Interviewer: What kind of surface does this binder cover on its target, the DUF1642 domain-containing protein from Listeria booriae?

Designer: A mixed one. A strand rich in phenylalanine runs beside a helix face with both greasy and acidic spots, and a nearby loop offers a lysine and a histidine. The binder is a minibinder that lays one helix, one strand and several loops across it.

Interviewer: Here are the two chains we start from.
Target sequence: MKTSEFKQAIEEMGFITTNERDHVFVYLNKSHKDIEWSAASVRVDRIFGFKMFIKHDVKISEEKKRNLAELLFEYASTPLDEREEPKLYYVKCPVTGQYLNKSEGENKAFWWSNAYGNESNKFTREEIESFARKRDYLIDEEVTE
Starting binder: SKELEKAAKADAKLLKDLLMKKLSLDSADVTLKKLDGEEEDEDDEEYEATVTYPDKDGKDKQTATFIFNPNSFN

Folding the sequences together gives this model.
Amino acid sequence: MKTSEFKQAIEEMGFITTNERDHVFVYLNKSHKDIEWSAASVRVDRIFGFKMFIKHDVKISEEKKRNLAELLFEYASTPLDEREEPKLYYVKCPVTGQYLNKSEGENKAFWWSNAYGNESNKFTREEIESFARKRDYLIDEEVTE
Amino acid sequence: SKELEKAAKADAKLLKDLLMKKLSLDSADVTLKKLDGEEEDEDDEEYEATVTYPDKDGKDKQTATFIFNPNSFN
């Protein structure tokens, strides 16, 4: 589970997340966030490091508490190298100046276009490394958006 | 209270069992420590569960640390 996926799952439950130093903090609502009263926190830089603390007089369903605990554990148990979003690159032909695109799904198709910035234009280093060697002359440009 | 300690021990055991399942471990040790806090209510007292488990090679021990108040995982 990536850090972004974890935060999105928590926010879809109606909670609020913040990043502060080496932690993601979880707040039940804006009022709690405003007084820095977190319900949970998890280390982004270590495996199995989290805190869950909901005061006994706070109203929250047992289902929500369980779902929060399960997400915290799933994220905390994720190896560190699996938590980060991979860097993305455009692949440019030096002769034409066009950018490579890929289709979604298992049966990938490739095409060239003058436009870029679409998800179809964005490749991981691993995807680029998987190309046939005749593509070694292509230019990799880091996505900076 | 003894009931809150029993709940914290159950939570700590659950965390250990989940860790063992996730890592496919045959065994792990858990210890529980009540943290010194300035909480006014017993139900808001913090506990620290430390799970000690073997690494993938089985040669060294690793630790996991979870901080919670009683009944957080029930």
């Amino acid at each position: 589970m990536k850090t972004s996926e974890f935060k999105q799952a928590i926010e879809e439950m109606g909670f609020i997340t913040t990043n502060e130093r080496d932690h993601v903090f979880v707040y039940l609502n804006k009022s709690h966030k405003d007084i820095e009263w977190s319900a949970a926190s998890v280390r982004v830089d270590r495996i199995f490091g989290f805190k869950m603390f909901i005061k006994h007089d706070v109203k929250i369903s047992e289902e929500k508490k369980r779902n929060l605990a399960e997400l915290l554990f799933e994220y905390a148990s994720t190896p560190l190298d699996e938590r980060e979003e991979p860097k993305l690159y455009y692949v440019k032909c030096p002769v034409t100046g066009q950018y490579l695109n890929k289709s979604e799904g298992e049966n990938k198709a490739f095409w060239w276009s003058n436009a870029y910035g679409n998800e179809s234009n964005k490749f991981t280093r691993e995807e680029i490394e998987s190309f046939a060697r005749k593509r070694d002359y292509l230019i990799d440009e880091e996505v900076t958006e | 209270s003894k009931e809150l300690e029993k709940a914290a021990k159950a939570d700590a055991k659950l965390l250990k069992d989940l860790l063992m399942k996730k890592l496919s471990l045959d065994s792990a040790d858990v210890t529980l420590k009540k943290l010194d806090g300035e909480e006014e209510d017993e139900d808001d007292e913090e506990y620290e569960a430390t799970v000690t488990y073997p690494d993938k090679d089985g040669k060294d021990k690793q630790t996991a640390t979870f901080i919670f108040n009683p009944n957080s995982f029930n």

Designer: One caution first: the structures and outcomes here are all computed, and none is measured. In the starting model, the binder's Leu19, Leu23 and Phe66 cover the target's Phe48, its Phe73 reaches the target's Phe50, Met52 and Ala69, and its Asp41, Asp43 and Asp44 gather around the target's His56.

Interviewer: The first mutant carries Glu46→Lys and Phe68→Val. Loop residue Glu46 forms a salt bridge with the target's Lys51 and lies against its Phe53, while strand residue Phe68 only grazes Met52. Are these substitutions predicted to impair binding?

Designer: Yes, binding is predicted to be badly impaired, so the starting design stays the best design so far. The model finds no pose it can trust. A likely factor is charge, since Lys46 would face the target's Lys51 with the same sign, but the pair can't be separated.

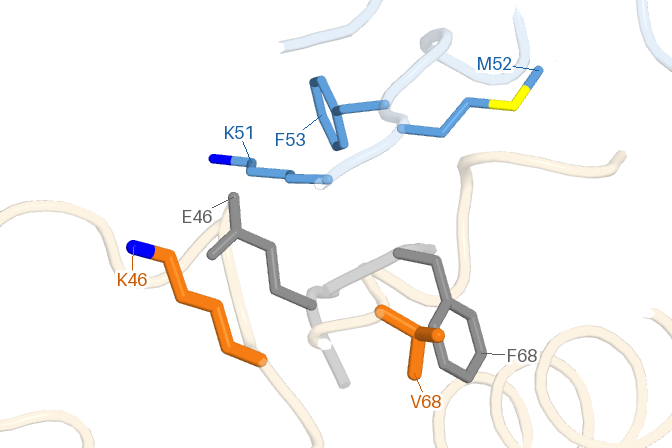
Glu46→Lys and Phe68→Val near the target's Lys51, Met52 and Phe53, with old side chains in gray, new ones in orange and target residues in blue. Dashes in these pictures mark polar contacts in a single prediction; the discussion ignores those that don't recur across predictions.

Interviewer: Next is Asn69→Phe, on the binder's edge strand. Asn69 touches the target's Phe53, and its side chain hydrogen-bonds to the backbone of Ile54. Is the mutant expected to bind weaker or stronger?

Designer: Weaker, by a large predicted margin, so it is dropped. Phe69 does touch the target's Phe53, Ile54 and Lys55, and its backbone pairs with Met52. But Asp41 loses its contact with His56, and Asp44 loses Phe53 and a hydrogen bond to His56's backbone. Perhaps the large ring crowds the neighboring loop.

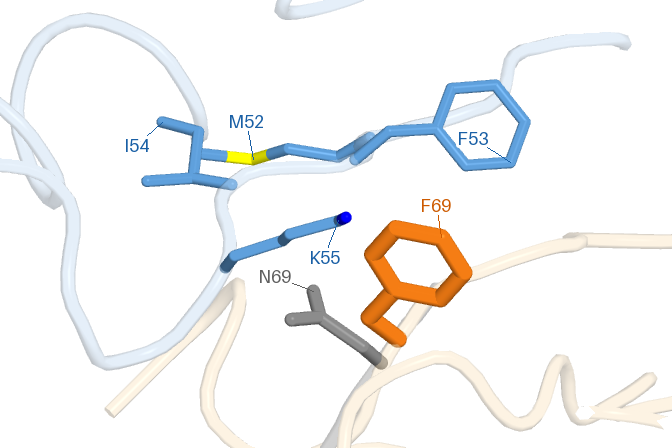
Asn69→Phe beside the target's Met52, Phe53, Ile54 and Lys55.

Interviewer: Now Asp44→Glu, in the loop. Asp44 touches the target's Phe53 and Lys55 and hydrogen-bonds to both the backbone and the side chain of His56. True or false: the predictions say this strengthens binding?

Designer: False; predicted binding gets much weaker, and the substitution is not kept. Glu44 forms a salt bridge with the target's Lys55 but gives up Phe53 and both bonds to His56. Asp41 also leaves His56, and Thr65 loses its backbone pairing with Phe48. The charge is unchanged, so the extra length is the likely problem.

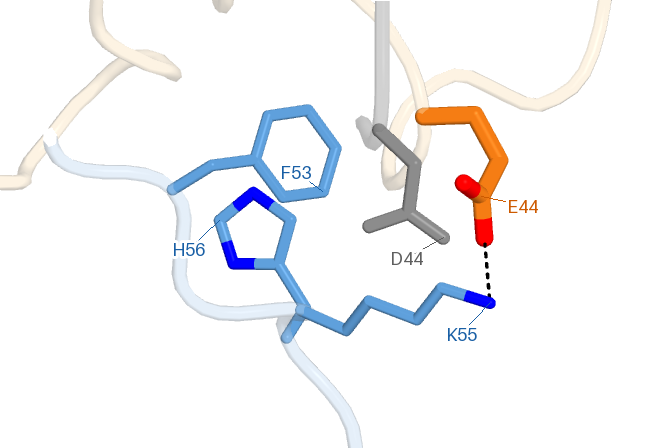
Asp44→Glu beside the target's Phe53, Lys55 and His56.

Interviewer: The next mutant pairs Leu23→Phe with Glu39→Ile. Leu23, on the helix, lies against the target's Phe48; Glu39, in a loop, has no steady target contact. Would the predictions call this an affinity-maturing change?

Designer: No, it is predicted to erode affinity, plainly though not drastically, and it is not carried forward. Phe23 still covers Phe48, and Ile39 still finds no steady partner. Elsewhere, Asp41 loses its contact with the target's His56 and Asp44 loses one of its hydrogen bonds there. The contacts don't show which substitution is to blame.

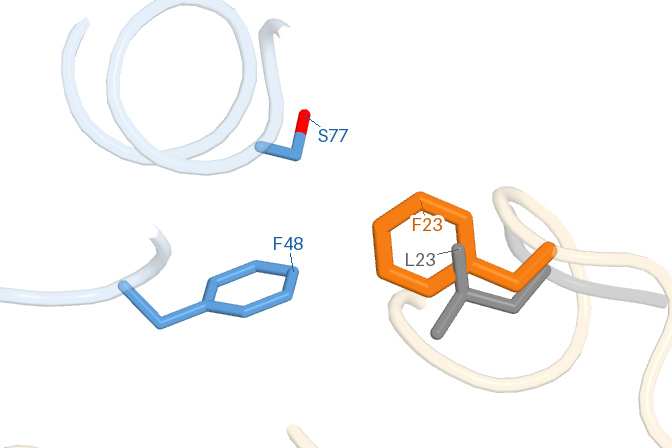
Leu23→Phe near the target's Phe48 and Ser77.

Interviewer: Then Phe73→Arg, near the end of the binder. The binder's Phe73 sits against the target's Phe50, Met52 and Ala69. Is that predicted to impair binding?

Designer: Yes, severely, and the best design so far is unchanged. No dependable pose emerges, so there are no new contacts to read. The probable reason is polarity: a charged arginine replaces an aromatic ring at a hydrophobic spot.

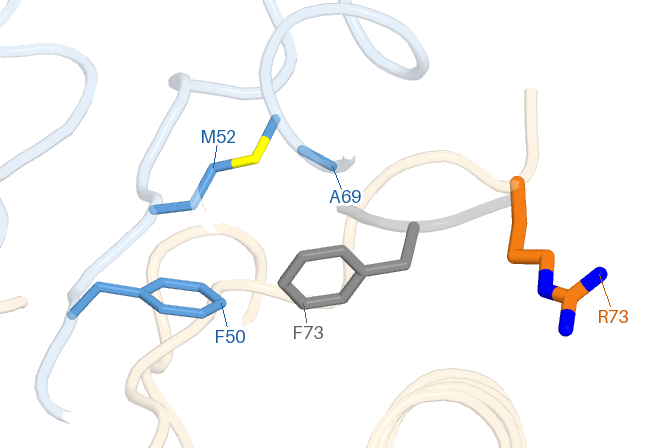
Phe73→Arg, laid onto the earlier design's pose, near the target's Phe50, Met52 and Ala69.

Interviewer: Next, Ile67→Glu on the edge strand. Ile67 pairs through its backbone with the target's Phe50 and Met52, and its side chain rests on Lys51. Weaker or stronger, by prediction?

Designer: Stronger, by a plain predicted margin, so Glu67 is carried forward. The backbone pairing survives and the side chain still rests on Lys51. Glu39 now touches the target's Phe53, Asp44 touches His56, and Asn69 pairs with Met52 through its backbone. An acid beside a lysine is a sensible charge match, though the model shows no formal salt bridge here.

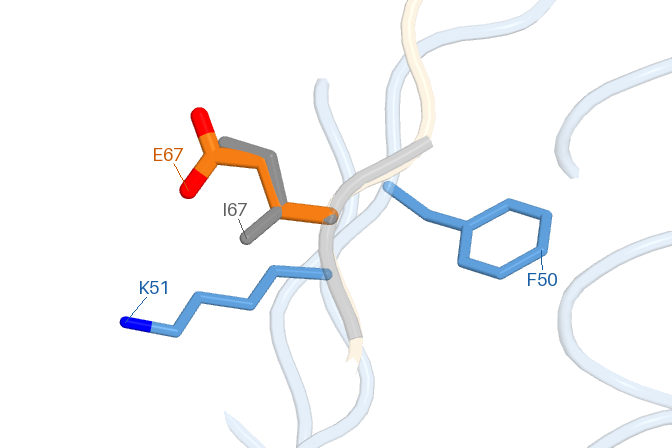
Ile67→Glu beside the target's Phe50 and Lys51.

Interviewer: On that new best design so far, Phe68→Met. Phe68 only grazes the target's Met52. True or false: it is predicted to strengthen binding?

Designer: False; predicted binding is far weaker, and Phe68 stays. The model no longer settles on a trustworthy pose. Such a slight contact doesn't explain so large a loss. Phe68 may matter more to the binder's own structure than to the target, but that is a guess.

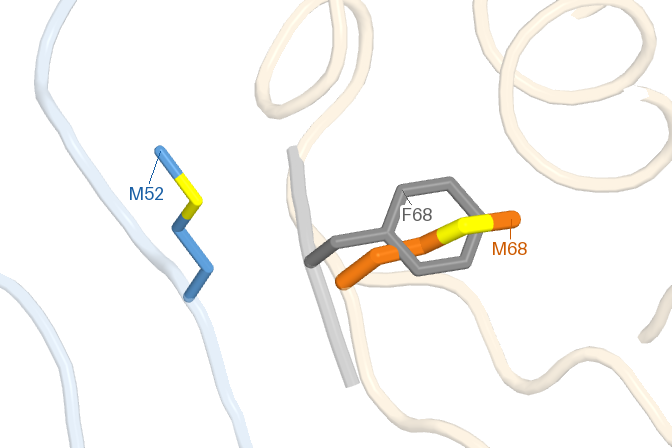
Phe68→Met near the target's Met52.

Interviewer: Next come Leu18→Asn and Phe73→Ile together. Leu18, on the helix, lies against the target's Phe73, and the binder's own Phe73 covers the target's Phe50, Met52 and Ala69. Is this pair expected to mature affinity?

Designer: No, predicted affinity stays flat, and the pair is not adopted. Asn18 still touches the target's Phe73, while Ile73 keeps only Met52. Isoleucine is at least still hydrophobic, which may be why the smaller contact is tolerated, but the two effects can't be told apart.

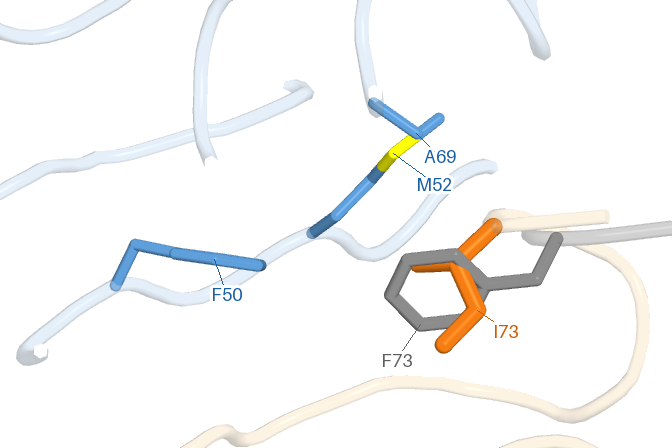
Phe73→Ile near the target's Phe50, Met52 and Ala69.

Interviewer: Now Glu46→Gln with Phe73→Asn. Glu46 has its salt bridge to the target's Lys51 and its contact with Phe53; the binder's Phe73 has the hydrophobic contacts you just described. Do the predictions show binding impaired?

Designer: Yes, heavily, so neither is carried forward. Again there is no reliable pose. Gln46 gives up the charge that suits Lys51, and Asn73 puts a polar group at a hydrophobic spot. Either could contribute, and this mutant can't say which.

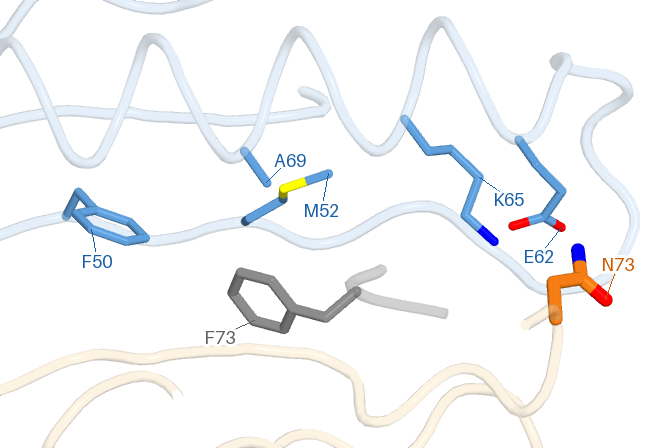
Phe73→Asn, laid onto the earlier design's pose, near the target's Phe50, Met52, Glu62, Lys65 and Ala69.

Interviewer: Back on the helix, Lys22→His. Lys22 forms a salt bridge with the target's Glu74 and touches Ser77. Is the mutant modelled as weaker or stronger?

Designer: Weaker, by a plain predicted margin, so Lys22 stays. His22 touches the target's Phe48 and Ser77, and its side chain hydrogen-bonds to Ser77's backbone, but the salt bridge to Glu74 is gone. Glu39 also loses Phe53. Losing a dependable positive charge beside an acid is the likely cost.

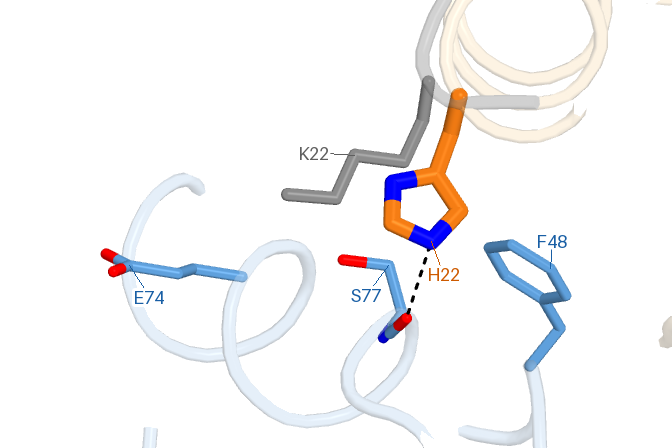
Lys22→His near the target's Phe48, Glu74 and Ser77.

Interviewer: Phe73→Arg comes up again, this time with Glu67 in place. The binder's Phe73 still covers the target's Phe50, Met52 and Ala69. True or false: it now strengthens predicted binding?

Designer: False; predicted binding is again far weaker, and the substitution is rejected. No dependable pose appears here either. The same inference holds: arginine's charge is a poor match for this hydrophobic spot.

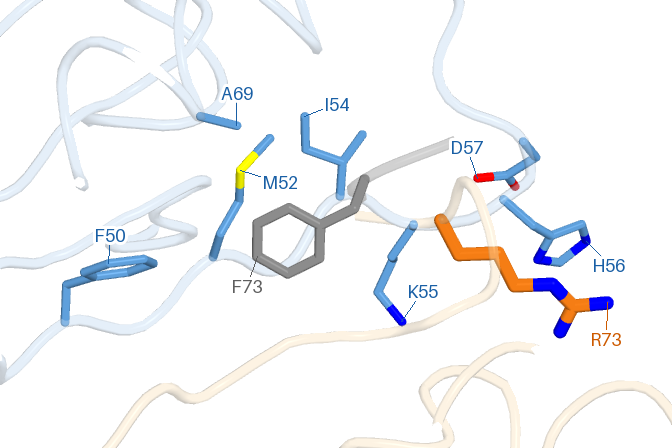
Phe73→Arg, laid onto the earlier design's pose, near the target's Phe50, Met52, Ile54, Lys55, His56, Asp57 and Ala69.

Interviewer: Next, Leu18→Arg with Phe66→His. Leu18 touches the target's Phe73; Phe66, on the edge strand, touches Phe48, Phe50 and that same Phe73. Would this pair be predicted to mature affinity?

Designer: No, it is predicted to erode affinity severely, and it is discarded. Arg18 gains a salt bridge with the target's Glu70 and keeps Phe73, but His66 loses Phe73. Leu23 also leaves Phe48, and backbone bonds from Thr65 and Asn71 disappear. The smaller, more polar histidine is the likelier weak point, though the pair isn't separated.

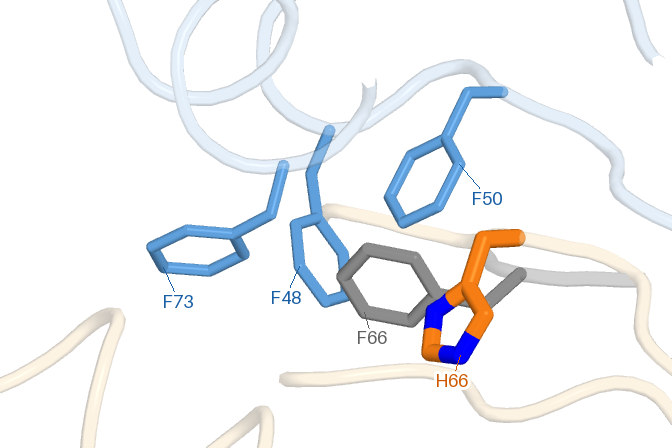
Phe66→His near the target's Phe48, Phe50 and Phe73.

Interviewer: Position 69 returns with Asn69→Ile. Asn69 now pairs with the target's Met52 through its backbone, touches Phe53, and hydrogen-bonds through its side chain to Ile54's backbone. Is binding predicted to suffer?

Designer: No, it is predicted to improve plainly, and Ile69 is carried forward. Ile69 keeps Phe53 but loses both hydrogen bonds. Glu67 now forms a salt bridge with Lys51, while Glu46 loses its own. A hydrophobic side chain suits Phe53, and isoleucine is smaller than the phenylalanine that fared badly here on the starting design.

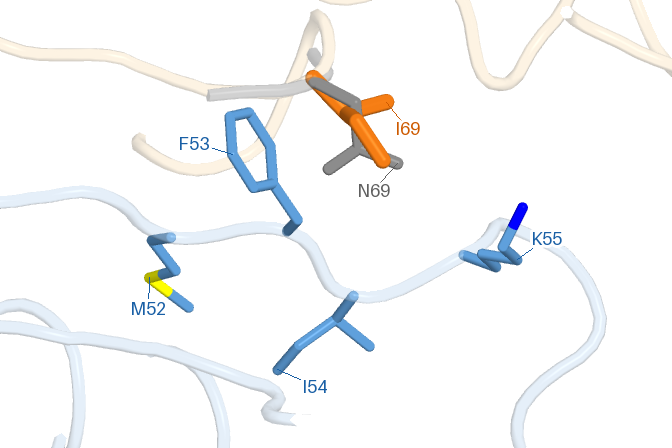
Asn69→Ile near the target's Met52, Phe53, Ile54 and Lys55.

Interviewer: Then Asp41→Ser in the loop. In the best design so far, Asp41 has no steady target contact. Weaker or stronger, by prediction?

Designer: Neither; predicted binding is about the same, so Asp41 is retained. Ser41 just brushes the target's His56. With so little contact to lose, a flat result is unsurprising.

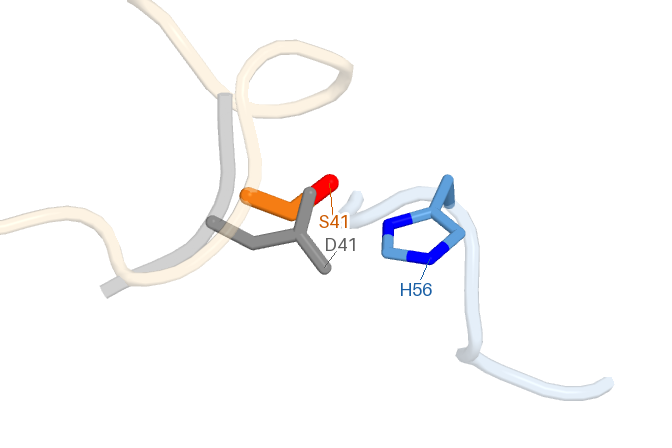
Asp41→Ser near the target's His56.

Interviewer: Next, Leu18→Lys with Ser72→Leu. Leu18 lies on the target's Phe73, and Ser72, in the final loop, has only slight contact with Met52 and Ala69. True or false: the pair strengthens predicted binding?

Designer: True, predicted binding improves plainly, and both are carried forward. Lys18 forms a salt bridge with the target's Glu70 while keeping Phe73, and Leu72 covers Phe50 and Met52. Some contacts go, including Glu67's salt bridge. Opposite charge at one site and added hydrophobic contact at the other both make sense, but their shares are unknown.

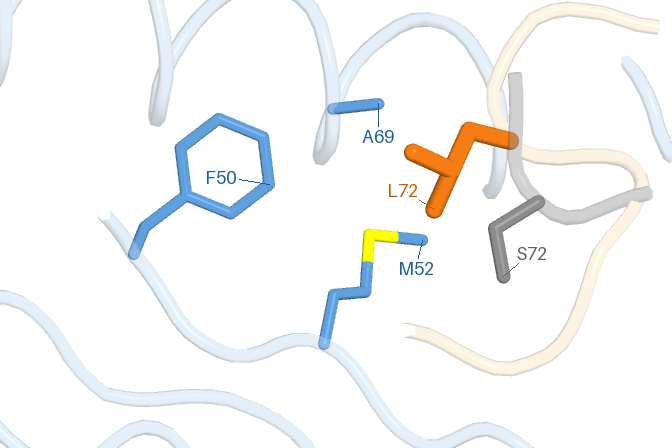
Ser72→Leu near the target's Phe50, Met52 and Ala69.

Interviewer: Now Asn71→Ala with Leu72→Ser. Asn71 hydrogen-bonds to the target's Lys65 through its backbone, and Leu72 covers Phe50 and Met52. Is this expected to mature affinity?

Designer: No, it is predicted to erode affinity plainly, and it is not kept. Ala71 hardly meets Lys65, and Ser72 is back to slight contact with Met52 and Ala69. Lys18 also loses its salt bridge with Glu70. Losing leucine's hydrophobic contact is a likely cause, but Asn71 changed too.

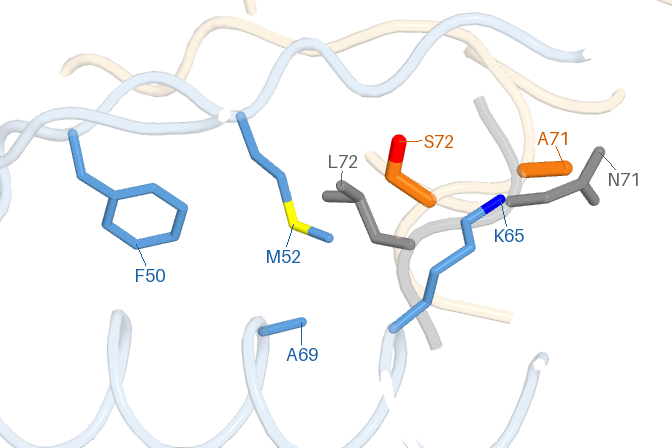
Asn71→Ala and Leu72→Ser near the target's Phe50, Met52, Lys65 and Ala69.

Interviewer: So which design finishes as the overall best?

Designer: The one carrying Leu18→Lys, Ile67→Glu, Asn69→Ile and Ser72→Leu. It is predicted to bind far better than the starting design, though whether it really binds is unknown.
Final binder: SKELEKAAKADAKLLKDKLMKKLSLDSADVTLKKLDGEEEDEDDEEYEATVTYPDKDGKDKQTATFEFIPNLFN

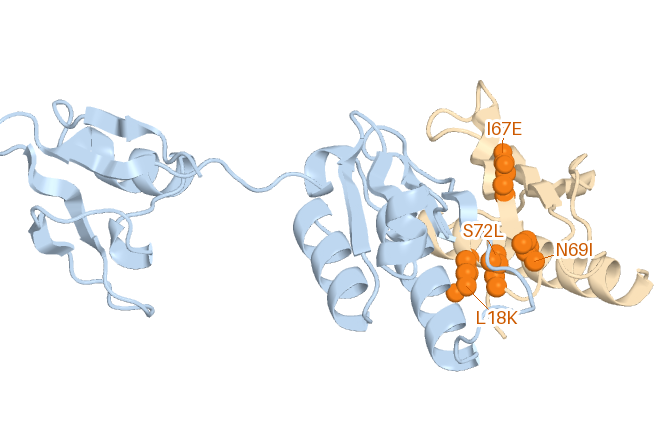
The whole final complex, with the target in pale blue, the binder in pale orange and the side chains that differ from the start as orange spheres.

Interviewer: What does this target want from a binder?

Designer: The predictions favor hydrophobic side chains over its phenylalanine-rich strand. Phe66 spans the target's Phe48, Phe50 and Phe73, and its one replacement, histidine, came with a large loss in a pair. At the binder's position 73, arginine fails twice on its own and asparagine fails in a pair, while isoleucine is tolerated in one; keep it hydrophobic. Position 69 favors isoleucine over asparagine, but not phenylalanine. Leucine at 72 looks helpful, though it was never tested alone.

Interviewer: And the charged spots?

Designer: Match them with opposite charge. Glu67 suits the target's Lys51, and Lys22 suits Glu74 better than histidine does. Lys18 probably suits Glu70, but it arrived alongside Leu72. Near His56, keep Asp44 at its present length; Asp41 seems more forgiving. At position 46, lysine and glutamine both appear in failed pairs, so keeping glutamate is the cautious choice. Leave Phe68 alone too: methionine there is predicted to be very costly, even though the contacts don't say why.